Reshaping a helical minibinder against a plant membrane protein

A tyrosine stands out on the helical surface of this target, an endoplasmic reticulum transmembrane protein from flowering plants. Its ring offers a face for packing, and its hydroxyl can form hydrogen bonds.

Target sequence: MSNYTLEGSLMGFLLFLLLMIDRLHYYIRELRALRKTMEAVKKQNRGFEEGKNGSAEEVKSLGENISSLKTKIVKLESERETKEKEVKAAQANVGALKSQSEGFLMEYDRLLEENQNLRNQLQSVDQSLSHSDIKKNT

Starting binder sequence: SPLLREIEKIIKDQIKILKEIKKEVKEIEKKNPKMRKKAKRIIREIEFDIKAGEFVLKFVKKLLN

Computed backbone of the complex, before any changes:
């Protein structure tokens, strides 16, 4: 497999990873907005429920759900930060690989030029020999 | 390739996080009829992104072999 195919695939994967991080940020913000709406509804219901004795169990259940969601959001934010660091490190590695590829291509081009120069020199020698050999072989 | 293995790991973890967020939004949908329409839209978007991630993950795994 050529270096260009591998390098192109890695760049595509890194772009996908960056896109997905943006999508994760969006979903975390939307989850926070939904939780804030739930909190507002809970606060409104608590004002209503202060005139009722039968809702203490439901309020406790909602509080437990909110606490669980808060813990999950913190965990997801930490995982997002860790993955963001890993993507940044991968970007640096791709940059280093690109620099190596460019150096290799420059060296390859130099070797191709030298090979052509040697072929031209060899052709000049063969032309001298061919003038002598054509007389002999003819 | 160490870099390609790291990319595989990150995609797997991103898919896992998307599935966790989907689960949380589904709980909100179940418990809150007022937010059901928005929650359903977000769930559909997450499902599309999970499928995209799984497709890319399959391609990464193919290159690792």
């Amino acid at each position: 497999m050529s270096n260009y195919t591998l390098e192109g695939s890695l760049m595509g994967f890194l772009l996908f990873l960056l896109l997905m991080i943006d999508r994760l940020h969006y979903y975390i913000r939307e989850l926070r907005a939904l939780r804030k709406t739930m909190e507002a509804v809970k606060k409104q219901n608590r004002g209503f429920e202060e005139g009722k004795n039968g809702s203490a169990e439901e309020v406790k259940s909602l509080g437990e759900n909110i606490s669980s969601l808060k813990t999950k959001i913190v965990k997801l934010e930490s995982e997002r930060e860790t993955k963001e660091k890993e993507v940044k490190a991968a970007q640096a590695n791709v940059g280093a690989l690109k620099s190596q590829s460019e150096g290799f291509l420059m060296e390859y081009d130099r070797l191709l030029e030298e090979n052509q120069n040697l072929r031209n020199q060899l052709q000049s020698v063969d032309q001298s020999l061919s003038h002598s050999d054509i007389k002999k072989n003819t | 390739s160490p870099l390609l293995r790291e990319i595989e790991k990150i995609i797997k973890d991103q898919i896992k996080i998307l599935k966790e967020i989907k689960k949380e939004v589904k709980e909100i949908e179940k418990k809150n009829p007022k937010m059901r329409k928005k929650a359903k839209r977000i769930i559909r978007e997450i499902e599309f992104d999970i499928k995209a991630g799984e497709f890319v993950l399959k391609f990464v795994k193919k290159l690792l072999n």

The 65-residue binder began as two helices joined by a loop. Both helices met that tyrosine, the target's Tyr27, and both reached the target's Phe13 farther along the site. All structures and outcomes here are predictions from computer models, untested in the laboratory. Each trial was made from the best design so far and compared with it.

The first trial, L63I, was expected to leave binding about the same. Near the end of the binder's second helix, isoleucine rested against the target's Phe13 just as leucine had, suggesting that either shape suited the ring. The edit was not kept.

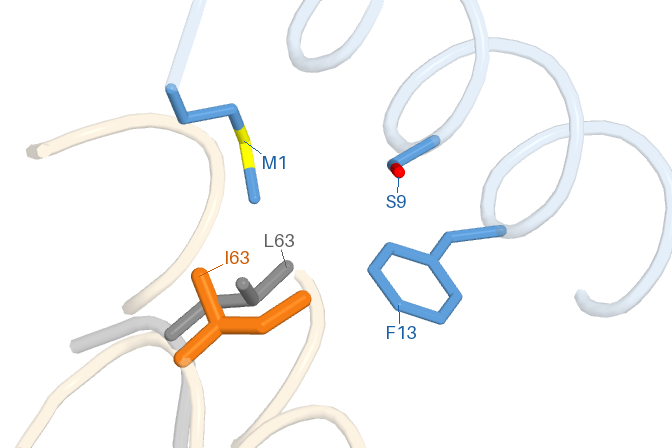
L63I beside the target's Met1, Ser9 and Phe13, with the old side chain gray, the new one orange and target residues blue. Dashes in these pictures mark polar contacts in a single prediction; only those that persist from model to model count as bonds in the text.

L18M + E45D also gave a design predicted to bind about as well. On the first helix, Met18 kept leucine's contacts with the target's Leu24 and Tyr27 and added Met20 and Arg23. On the second, Asp45 met Tyr27 as glutamate had. The binder's Asp49, however, lost touch with the target's Met20. Neither edit was retained.

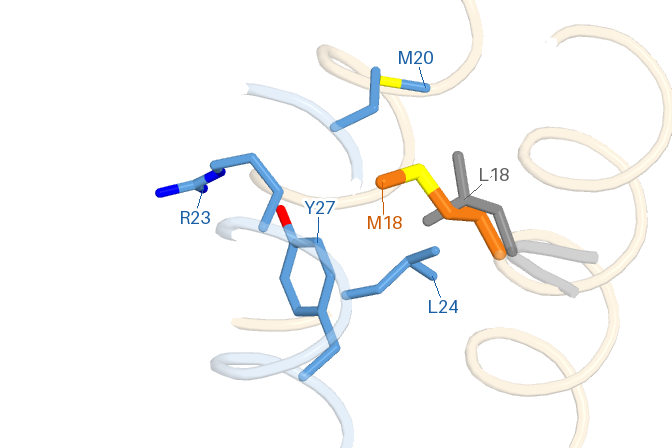
L18M with the target's Met20, Arg23, Leu24 and Tyr27.

With I17M, the design was expected to be a stronger binder. Midway along the first helix, isoleucine had packed only against the target's Leu24, whereas methionine also reached Leu76, Glu79 and Arg80. Its longer, flexible chain probably helped by bridging these two stretches of the target. The binder's Ile21 also picked up the target's Leu76. This became the best design so far.

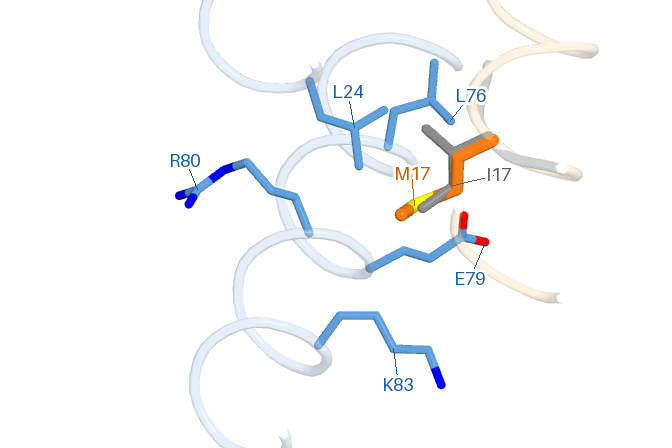
I17M among the target's Leu24, Leu76, Glu79, Arg80 and Lys83.

I11V made no real difference to predicted binding. Valine, one carbon smaller, still touched the target's Leu17 from the first helix, so isoleucine's extra carbon apparently contributed little. Ile11 stayed.

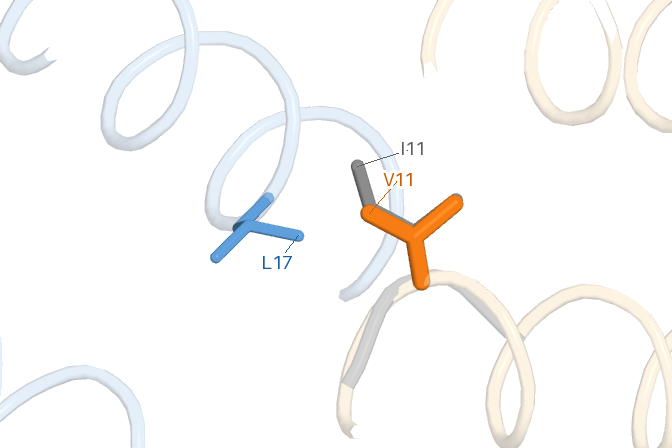
I11V next to the target's Leu17.

The G53W variant was expected to be a much weaker binder and was discarded. Gly53, on the binder's second helix, had only grazed the target's Phe16 and Met20. With tryptophan there, the complex could not be modelled reliably. A plausible reading is that the chains lay too close to admit a bulky ring.

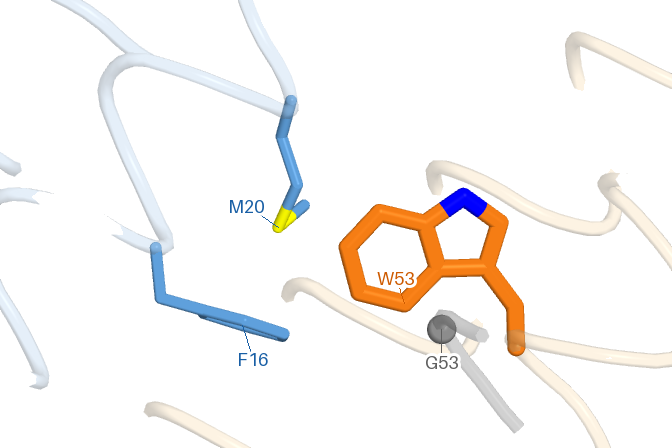
G53W near the target's Phe16 and Met20.

I11L produced what was expected to be a stronger binder. Leucine held on to the target's Leu17 and added Phe16. It has the same atoms as isoleucine but branches farther from the backbone, which may have placed its tip better against the aromatic ring. Leu11 joined Met17 in the best design so far.

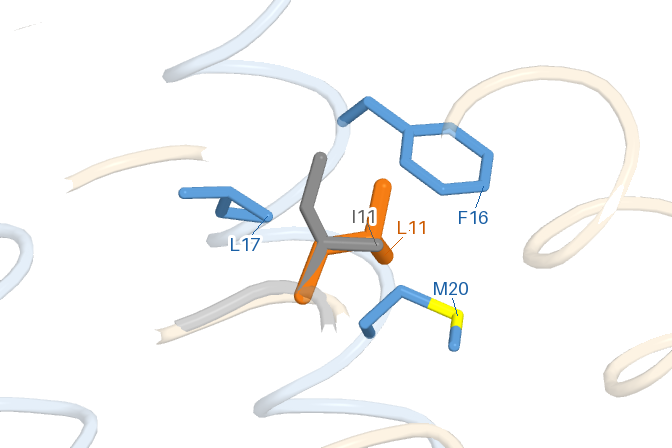
I11L with the target's Phe16, Leu17 and Met20.

After I10W, predicted binding was far weaker. The binder's Ile10, on the first helix, had lain against the target's Leu17, Glu86 and Val87. Tryptophan kept Leu17 and found Ile21 but gave up Glu86 and Val87, while the binder's Leu3 left the target's Ala90 and Asn93. The large ring seems to have pushed this end of the helix out of place, and the edit was dropped.

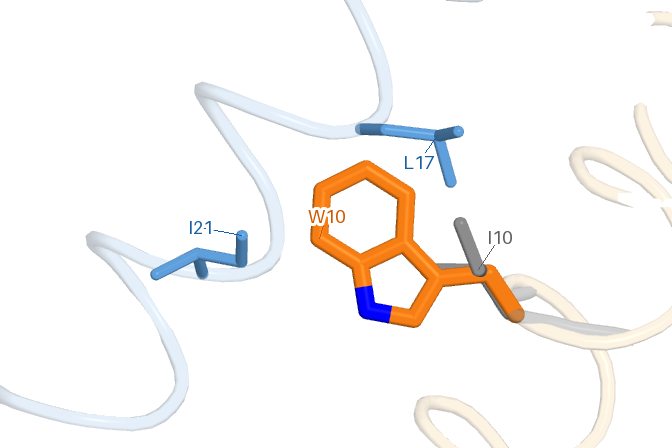
I10W with the target's Leu17 and Ile21, the old binder laid onto the new pose.

E6H was expected to make a weaker binder. Early in the first helix, Glu6 had sat near the target's Glu86, a pairing of like charges. Histidine removed that pairing but only brushed the target's Val94, and the binder's Leu3 again lost the target's Ala90 and Asn93. Any relief from repulsion may have been outweighed by poorer packing, though the contacts leave the cause uncertain. Glu6 remained.

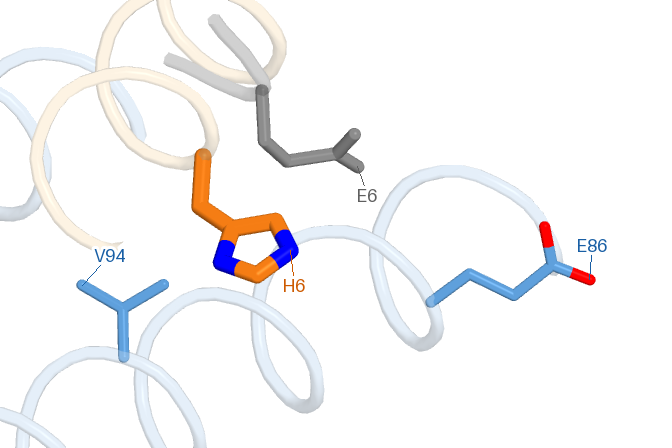
E6H near the target's Glu86 and Val94.

A weaker binder was also the expectation for D49L. From the second helix, Asp49 had formed a salt bridge with the target's Arg23 and a hydrogen bond with Tyr27. Leucine still leaned on both residues but could make neither bond, which probably explains the decline. The aspartate was retained.

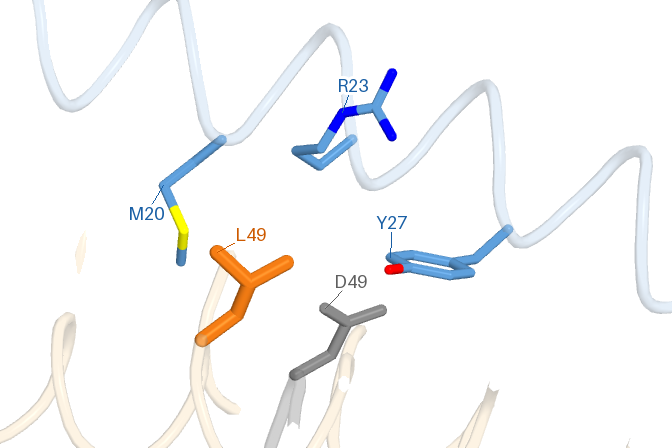
D49L facing the target's Met20, Arg23 and Tyr27.

L11K was expected to yield a much weaker binder and was set aside. Leu11 had nestled against the target's Phe16 and Leu17, and the lysine variant had no dependable docked structure. Burying a charge against such oily neighbours is costly, a likely reason why lysine differed so much from valine, isoleucine and leucine here.

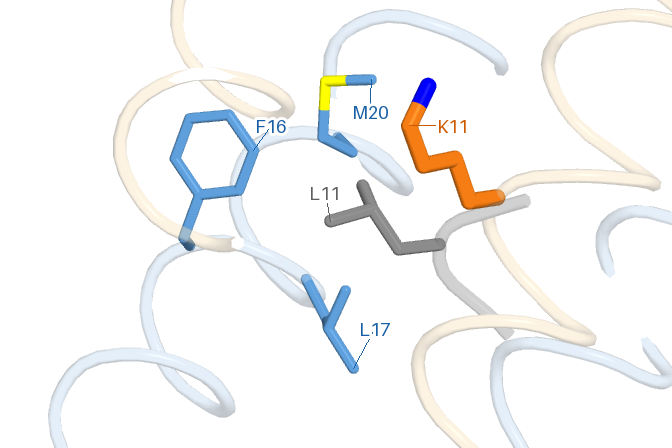
L11K with the target's Phe16, Leu17 and Met20, the variant laid onto the earlier design's pose.

K38E left the expected binding essentially unchanged. At the start of the second helix, it replaced a salt bridge to the target's Glu30 with a pairing of like charges. That bridge may have mattered little, or a new one between the binder's Lys9 and the target's Glu86 may have compensated. The edit was not adopted.

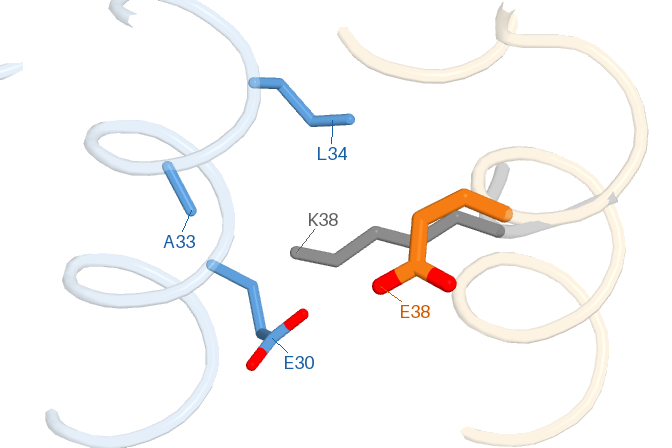
K38E beside the target's Glu30, Ala33 and Leu34.

With D49E, the design was expected to be a weaker binder. Glutamate kept the charge and touched the target's Met20, Arg23 and Tyr27, yet lost both the salt bridge to Arg23 and the hydrogen bond to Tyr27. Together with the leucine result, this suggests that the position needed an acid of aspartate's length. Asp49 stayed.

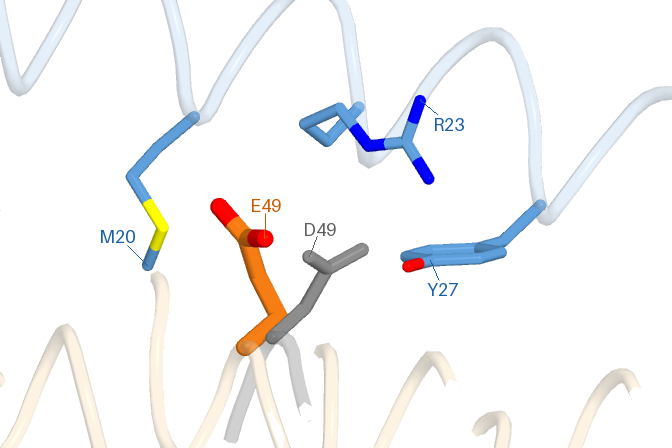
D49E with the target's Met20, Arg23 and Tyr27.

I21L, too, was predicted to weaken binding. On the first helix, Ile21 had fitted among the target's Tyr27, Leu31 and Leu76, but leucine kept only Tyr27. The same swap that was favored at position 11 apparently put the branch in a less useful place here, and it was not carried forward.

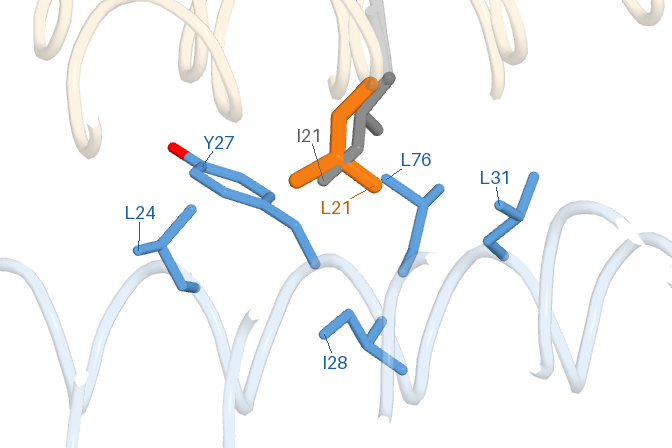
I21L among the target's Leu24, Tyr27, Ile28, Leu31 and Leu76.

The expectation for Q14R was a far weaker binder. Gln14, on the first helix, had hydrogen-bonded to the backbone of the target's Leu17 while packing against Leu17, Met20 and Leu24. Arginine kept Met20 and Leu24 but lost Leu17 and the bond. A compact, neutral amide probably suited these mostly nonpolar surroundings better than a long, charged chain. Glutamine was kept.

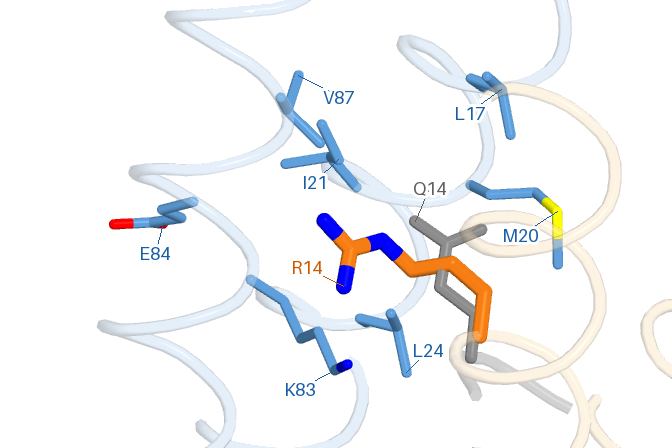
Q14R with the target's Leu17, Met20, Ile21, Leu24, Lys83, Glu84 and Val87.

I21E gave a variant expected to be a much weaker binder, and it was rejected. No trustworthy arrangement of the complex emerged, so its contacts could not be read. Where leucine had only changed the shape, glutamate presumably brought a poorly tolerated charge to the patch formed by the target's Tyr27, Leu31 and Leu76.

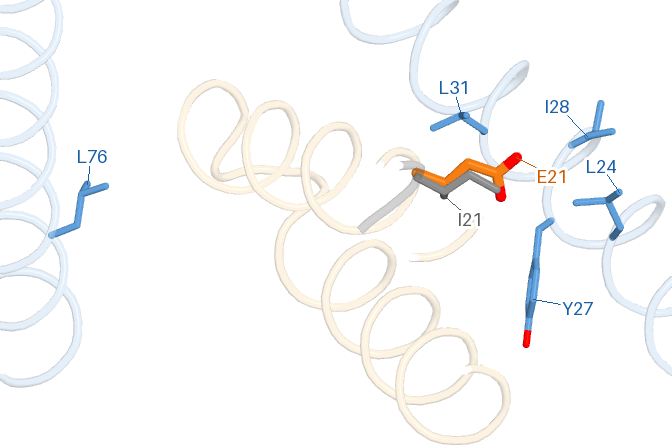
I21E near the target's Leu24, Tyr27, Ile28, Leu31 and Leu76.

Predicted binding held roughly steady with I7V + E45D. On the first helix, Val7 kept the target's Phe13 and Leu17 but no longer reached Leu14. Asp45 stayed on the target's Tyr27 without the hydrogen bond that Glu45 by then made to Tyr26, and the binder's Arg41 lost its bonds to the target's Tyr26 and Glu30. These contacts seemed dispensable, at least in this combination. Neither edit was kept.

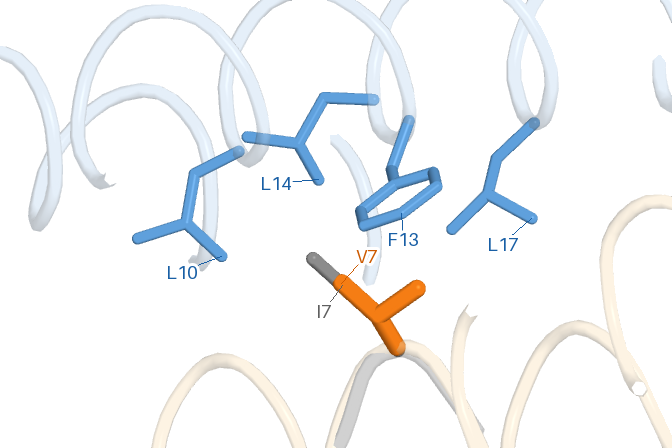
I7V with the target's Leu10, Phe13, Leu14 and Leu17.

L3Q + L63M was expected to make a stronger binder. Near the binder's first residue, Gln3 kept the target's Leu10 and Val94, trading Ala90 and Asn93 for Leu97. At the other end of the chain, Met63 stayed on the target's Phe13 and exchanged Met1 for Ser9. These flexible side chains may have settled better at the edge of the site, but neither was tried alone, so the gain cannot be assigned to one. Both were kept.

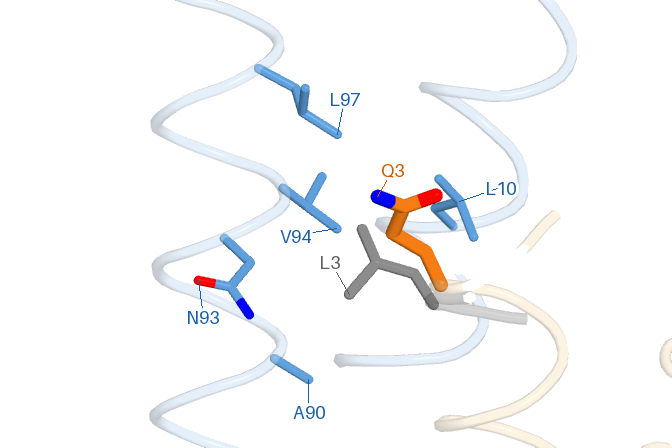
L3Q with the target's Leu10, Ala90, Asn93, Val94 and Leu97.

That design was the best overall, carrying L3Q + I11L + I17M + L63M. It was expected to be a much stronger binder than the starting design, and its interface was modelled with confidence.

Final binder sequence: SPQLREIEKILKDQIKMLKEIKKEVKEIEKKNPKMRKKAKRIIREIEFDIKAGEFVLKFVKKMLN

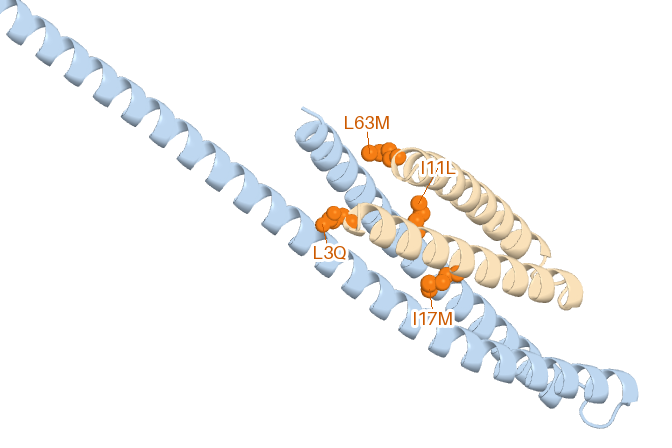
The whole final complex, with the target pale blue, the binder pale orange and side chains that differ from the start as orange spheres.

For this target, the predictions favor a first helix lined with well-fitted nonpolar side chains: Ile10 against the target's Leu17 and Val87, Leu11 against Phe16 and Leu17, Met17 spanning Leu24 and Leu76, and Ile21 among Tyr27, Leu31 and Leu76. They also favor precisely placed polar groups, with the binder's Gln14 bonding to the backbone of the target's Leu17, and its Asp49 engaging the target's Arg23 and Tyr27. Gln3 and Met63 are favored as a pair, while binder positions 7, 18, 38 and 45 appear more forgiving.

The predictions argue against tryptophan at binder positions 10 and 53, lysine at 11, arginine at 14, glutamate at 21 and histidine at 6. Even conservative swaps are disfavored where the fit is close, as with leucine at 21 or glutamate at 49.